# Substitutions in a nanobody against Acyl-coenzyme A thioesterase 13

Our target is Acyl-coenzyme A thioesterase 13, from Poaceae.

Target sequence: MGKQEDHRSKDGEVAVEGGPVMDWQLEPGVASKLYDVFTVAGLRVDAIEPGRALICSFTVPTRLTDGSKRMHGGALASLVDLVGSAVFFAGGSPTTGVSLEITISYLNAARANEEIEIDARVLGIGETTGCVTVEVRKKGTGEVIAHGRHTKYLAVSSKL

Starting nanobody, numbered sequentially along the chain: QVQLQESGGGLVQAGGSLRLSCAASGYIFSIFITGWYRQAPGKEREFVAAIFSGGDAGYADSVKGRFTISRDNAKNTVYLQMNSLKPEDTAVYYCAALSISNFGFPYWGQGTQVTVSS

Computed backbone of the complex, before any changes:
Amino acid sequence: MGKQEDHRSKDGEVAVEGGPVMDWQLEPGVASKLYDVFTVAGLRVDAIEPGRALICSFTVPTRLTDGSKRMHGGALASLVDLVGSAVFFAGGSPTTGVSLEITISYLNAARANEEIEIDARVLGIGETTGCVTVEVRKKGTGEVIAHGRHTKYLAVSSKL
Amino acid sequence: QVQLQESGGGLVQAGGSLRLSCAASGYIFSIFITGWYRQAPGKEREFVAAIFSGGDAGYADSVKGRFTISRDNAKNTVYLQMNSLKPEDTAVYYCAALSISNFGFPYWGQGTQVTVSS
């Protein structure tokens, strides 16, 4: 057996066609999509102001919490990244560009089963750059969980 | 990889209607937003409408009230119903999709021509 398959073969061996494990491991590219599904499944859009703001809500799933039932900081960062990028797409940008910097301040914890709001707003758009701010809040109380800033390079062709 | 195929373009008289389709295939379960953009000759590509995975939609001001974007999850297809068409709507219409797994780089279709005659 001289052919060790690429990452598909090593991580994605077929278990049974049609089973959840099989979708997990065996389809080309499925493993690379597990992060996306795992982290942001359940994200909903509440409001769109094209070119200006995107407001989403998310009920914190237990899969994204630590042993203290607190939402992982990395999951918050993924929401800042995704929703911040989507503001530009929803506003008609032909590209969402490439991220130059994502900065996040973690101010409070969100816990399993709490509903949070992800409020992304465009701070400015230059000739080759754009910046959004993203505030994550508990929906019931308005308590700020995290505040992020997301700067993107928006040129048609990026070499970053 | 995600592939998008548009269809439904054509020639129509002003005041008429067309329905564009964007069928998605490949590894598409992470598509977050699907949208329509258009490009008229000599002009920049401009946003027309977008629909999010939860069903909410946004529209450019120039098409509000005339165009409706919708989604059929069973077919992985997004539609653009274009009513009360004007000659100014003449353009190549492109479908685009943003997937969580492809941050910053939307997938694009090849485009379908819509021509509205007076």

The structures here are computed rather than measured, so take every effect on binding as a prediction.

## I100V

With I100V, in CDR3, our first candidate is predicted to grip the target about as well as the starting nanobody. Isoleucine rests against target D36, V40 and L82. Valine, one carbon smaller, keeps V40 and L82 and trades D36 for Y35, apparently an even exchange. The starting sequence remains our working design.

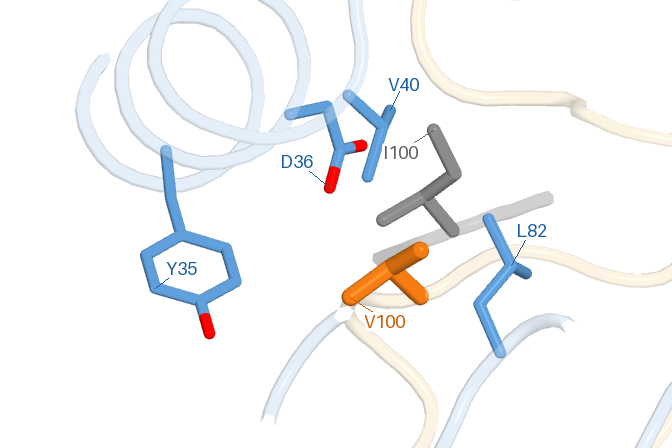
I100V beside target Y35, D36, V40 and L82, with the old side chain gray, the new one orange and target residues blue. In every panel, a dashed line is a polar contact in that particular model; only those that persist from model to model count as bonds in the text.

## L98G

With L98G introduced in CDR3, predicted affinity falls. Leucine lies against target A86, F89 and T96, whereas the glycine candidate cannot be placed reliably on the target. Losing a nonpolar side chain and loosening the loop could both hurt. We keep leucine.

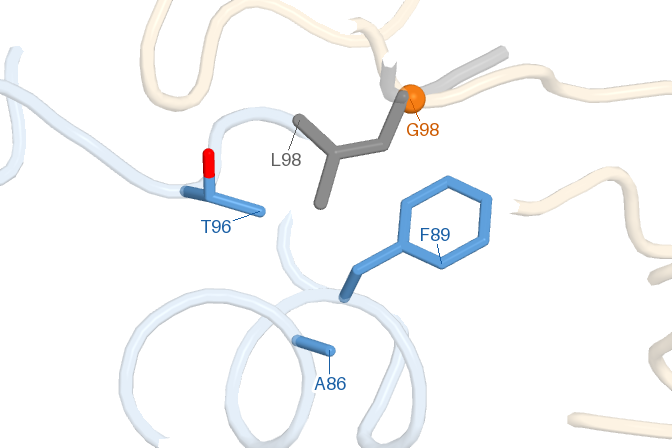
L98G with target A86, F89 and T96.

## I33T and G104P

Together, I33T in CDR1 and G104P in CDR3 make modelled binding weaker. Binder I33 touches target F89, and G104 hydrogen-bonds through its backbone to target T95 and T96. Threonine adds polarity, while proline restricts the backbone and removes its amide hydrogen. With paired substitutions and no dependable structure, we cannot say which is responsible. Neither is kept.

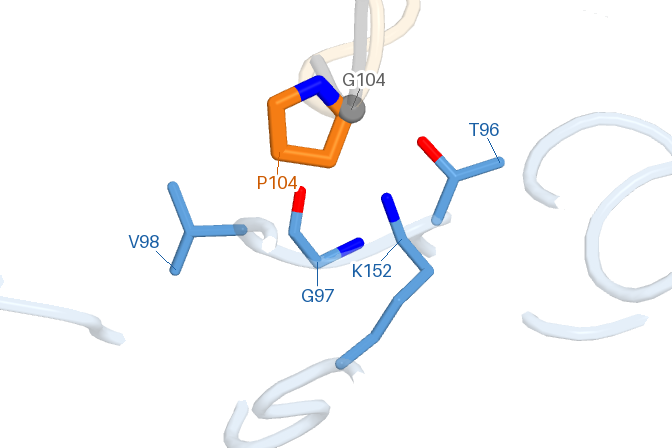
G104P laid onto the earlier design's pose, with target T96, G97, V98 and K152.

## D56R and G104E

With D56R in CDR2 and G104E in CDR3, the binder is expected to grip better. Binder D56 touches target V45; arginine reaches target D46 and hydrogen-bonds to its backbone, replacing a negative charge near an acidic residue with a positive one. E104 retains glycine's hydrogen bonds and adds a backbone-to-backbone bond with target T96.

The binder also shifts, bringing its F103 against target S85 and letting its W108 bond to the backbone of target P94. This candidate cannot divide the credit, and both substitutions enter the working design.

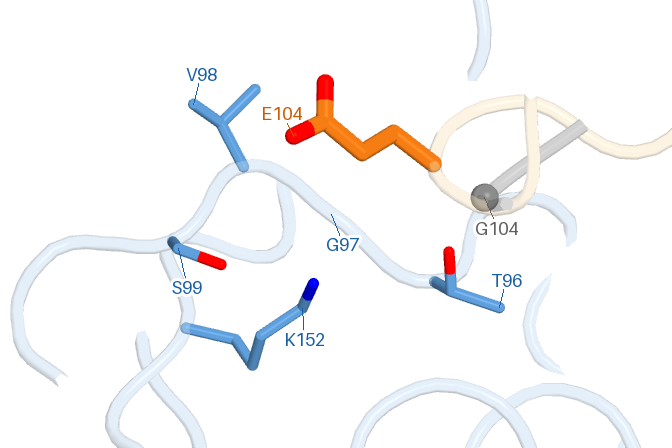
G104E with target T96, G97, V98, S99 and K152.

## L98Q

With L98Q introduced, computed affinity drops. This CDR3 leucine covers target A86 and F89, but glutamine retains only F89, and in the shifted pose binder F103 leaves target S85. A polar amide probably suits this nonpolar patch poorly. As with glycine, we stay with leucine.

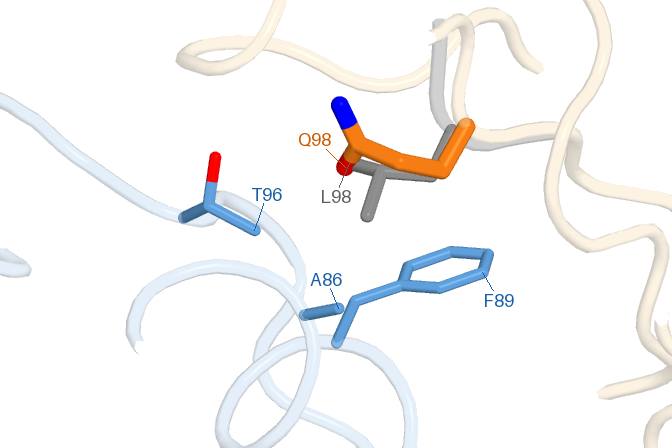
L98Q beside target A86, F89 and T96.

## F103L

F103L, in CDR3, makes predicted binding stronger. Both side chains meet target D81, L82 and S85, and the backbone bond to target T96 persists. What changes is the pose: framework Y37 moves from target G92 to P94, and framework F47 gains target A90 and G91, although binder W108 loses its hydrogen bond. Perhaps the smaller leucine lets the framework settle more comfortably. We carry it forward.

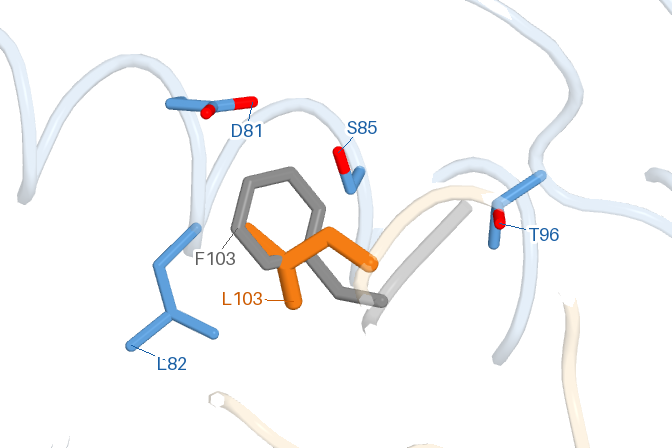
F103L with target D81, L82, S85 and T96.

## G54E

With G54E, in CDR2, the modelled grip is worse. Glycine only grazes target G18, while glutamate reaches target R44. That sounds attractive, given their opposite charges, but the binder moves, and its Y37, F47 and R56 lose target P94, G91 and I48, respectively. Those losses may outweigh the gains, which include backbone bonds at binder E104. Glycine stays.

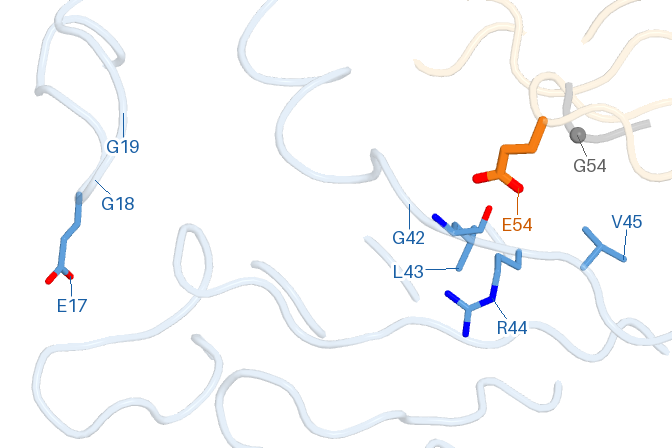
G54E with nearby target residues, including G18, L43, R44 and V45.

## F105L

With F105L introduced in CDR3, predicted affinity falls. The phenylalanine ring lies on target V98; leucine loses that contact and merely brushes target T96. Next door, binder E104 loses its backbone bond with target G97. The ring may help hold this stretch of loop against the target, and we retain it.

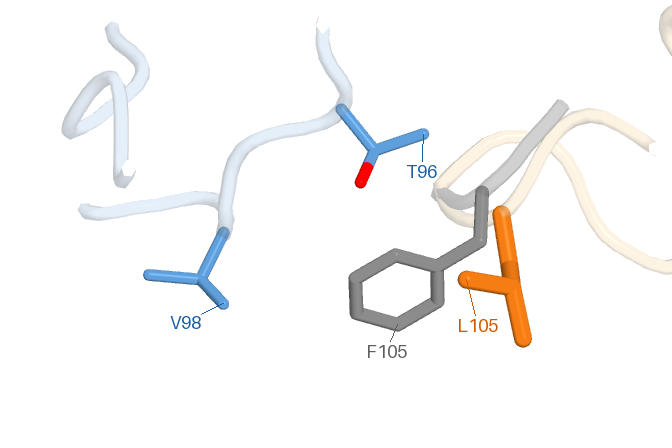
F105L beside target T96 and V98.

## F29V

F29V, in CDR1, makes computed binding much weaker. Phenylalanine only skims target D23, W24 and V37, and valine finds no lasting contact. The pose shifts, with some contacts gained and those to target P94 and G91 lost from the framework. The faint contacts at position 29 do not explain so large a drop. We keep F29.

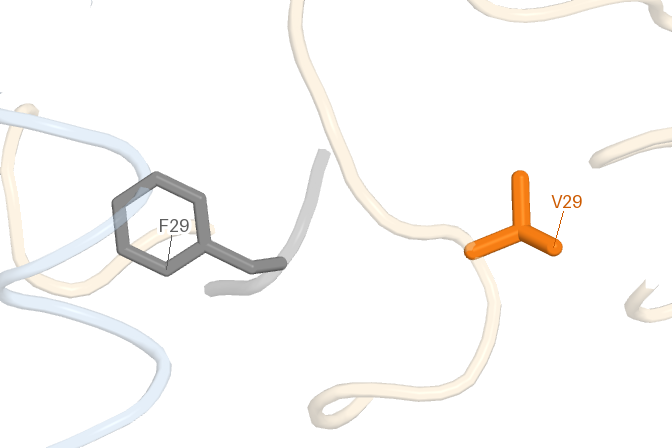
F29V, with the old binder laid onto the new pose and no target residue close enough to draw.

## I100L

With I100L, the binder is predicted to grip less well. This CDR3 isoleucine now touches target D36, V37, V40 and L82, while leucine holds only V40 and L82. Binder F32 also loses target A86, and binder L103 loses target S85. Since valine is tolerated here, branching close to the backbone may matter more than size. Isoleucine stays.

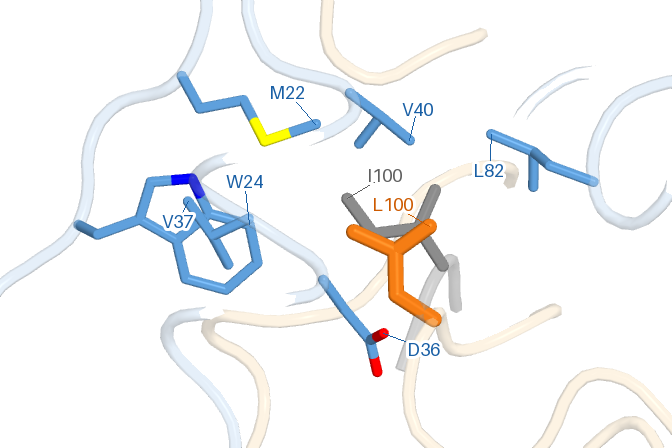
I100L with target M22, W24, D36, V37, V40 and L82.

## F32T

With F32T introduced in CDR1, expected affinity falls sharply. Phenylalanine spans a hydrophobic patch formed by target L43, L82 and A86. Small, polar threonine touches only target V40, and the binder repositions, its F52 losing target I48. Leaving that patch unfilled is a likely cause, and the working design keeps its ring.

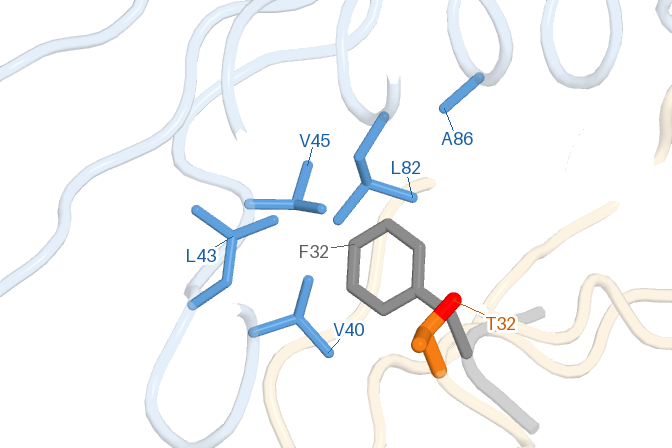
F32T among target V40, L43, V45, L82 and A86.

## F52Y

F52Y, in CDR2, makes predicted binding far weaker. Phenylalanine nestles among target V45, I48, L54 and A90, all nonpolar. Tyrosine retains only V45 and I48, and the framework slips off target P94 and G91. Notice that we have added just a hydroxyl; the pocket may lack room for it, or a hydrogen-bonding partner. We keep phenylalanine.

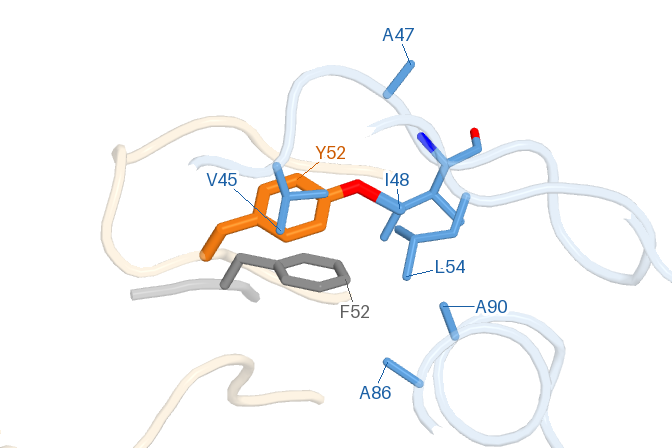
F52Y among target V45, A47, I48, L54, A86 and A90.

## I33V

With I33V, in CDR1, the modelled grip improves. Isoleucine touches target A86 and F89, whereas valine touches only F89, and binder R56 loses target I48. These contacts do not account for the gain, though a smaller nonpolar side chain might ease crowding. Valine joins the working design.

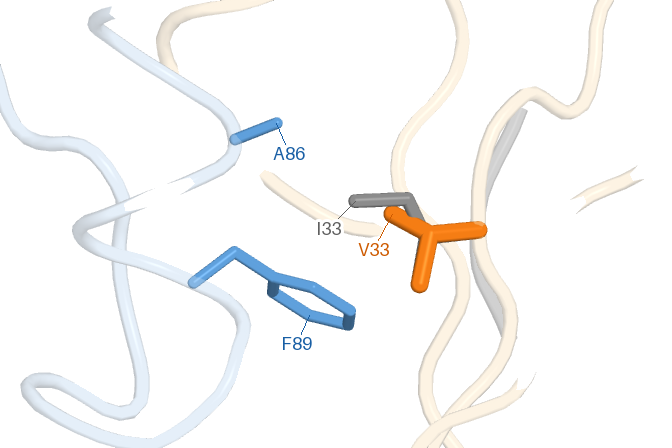
I33V beside target A86 and F89.

## Y59R

With Y59R introduced in CDR2, predicted affinity holds about steady. Either side chain makes only glancing contact with target P50, which suggests a peripheral position. Binder Y27 gains a hydrogen bond to the backbone of target K33, without evident benefit. Tyrosine stays.

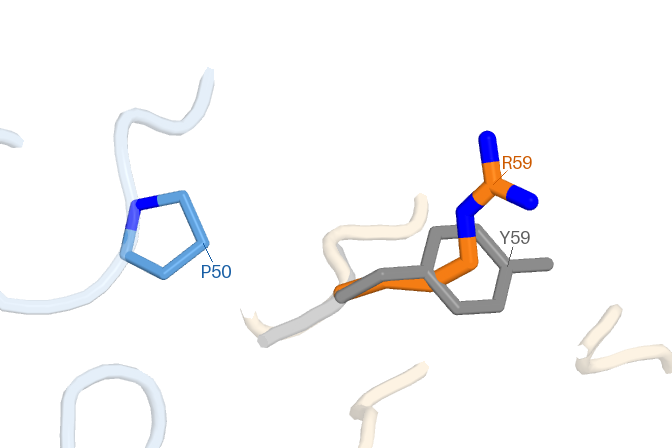
Y59R beside target P50.

## R56D

R56D, which restores the original CDR2 residue, makes computed binding weaker. Aspartate keeps target V45 but gives up arginine's contact with target D46, including the hydrogen bond to its backbone. Binder Y27 and F29 also lose target K33 and V37. This candidate isolates position 56: arginine helps in the present design, plausibly through reach and charge, and we retain it.

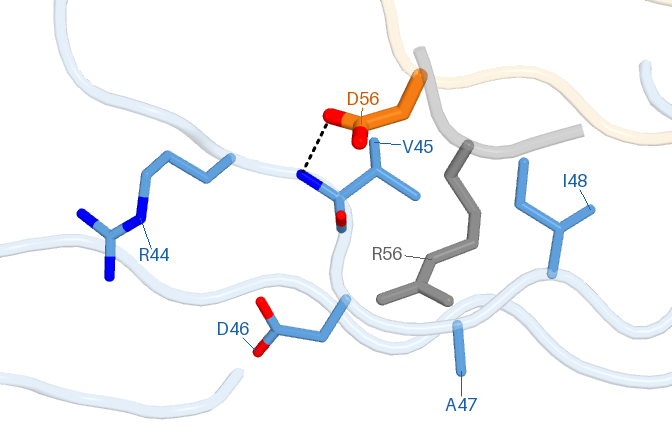
R56D with target R44, V45, D46, A47 and I48.

## F29D

With F29D, the binder is expected to grip about the same. This CDR1 phenylalanine now rests on target L34 and V37, while aspartate has no consistent partner. So the ring's contacts seem dispensable here, and the large penalty for valine, in an earlier working design, remains unexplained. We leave F29 in place.

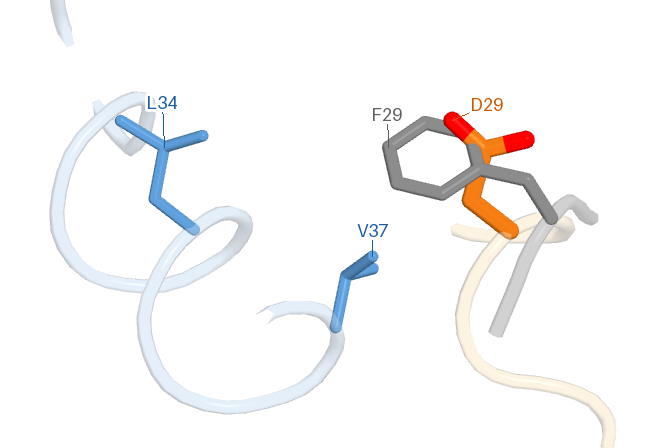
F29D beside target L34 and V37.

## I33V, D56R, F103L and G104E together

The best design carries these four substitutions. It is predicted to bind far better than the starting nanobody, and its interface is modelled with confidence.

Final sequence: QVQLQESGGGLVQAGGSLRLSCAASGYIFSIFVTGWYRQAPGKEREFVAAIFSGGRAGYADSVKGRFTISRDNAKNTVYLQMNSLKPEDTAVYYCAALSISNLEFPYWGQGTQVTVSS

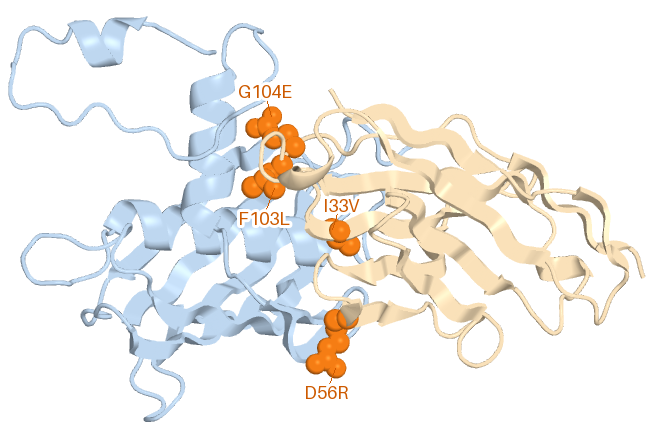
The whole final complex, with the target pale blue, the binder pale orange and side chains that differ from the start as orange spheres.

So what does this target want? The predictions favor closely fitted nonpolar side chains. Keep phenylalanine at binder position 32, over target L43, V45, L82 and A86; at 52, among target V45, I48, L54 and A90; and at 105, against target V98. Around target F89, they favor binder L98 and V33. Around target L82, they favor leucine at binder 103 and isoleucine or valine at 100.

Hydrogen bonds complete the modelled interface. Binder R56 reaches the backbone of target D46, and framework Y37 reaches those of target F89 and S93. The backbone of binder L103 and E104 bonds to target T96 and G97, although glutamate's own contribution is never isolated.

The predictions argue against stripping these hydrophobic contacts or making them polar, even by one hydroxyl at binder 52. They also disfavor leucine at 100 or 105, valine at 29, glutamate at 54 and aspartate at 56. Fit appears to count for more than bulk, since smaller nonpolar residues are favored at 33 and 103, while 105 does better with its ring.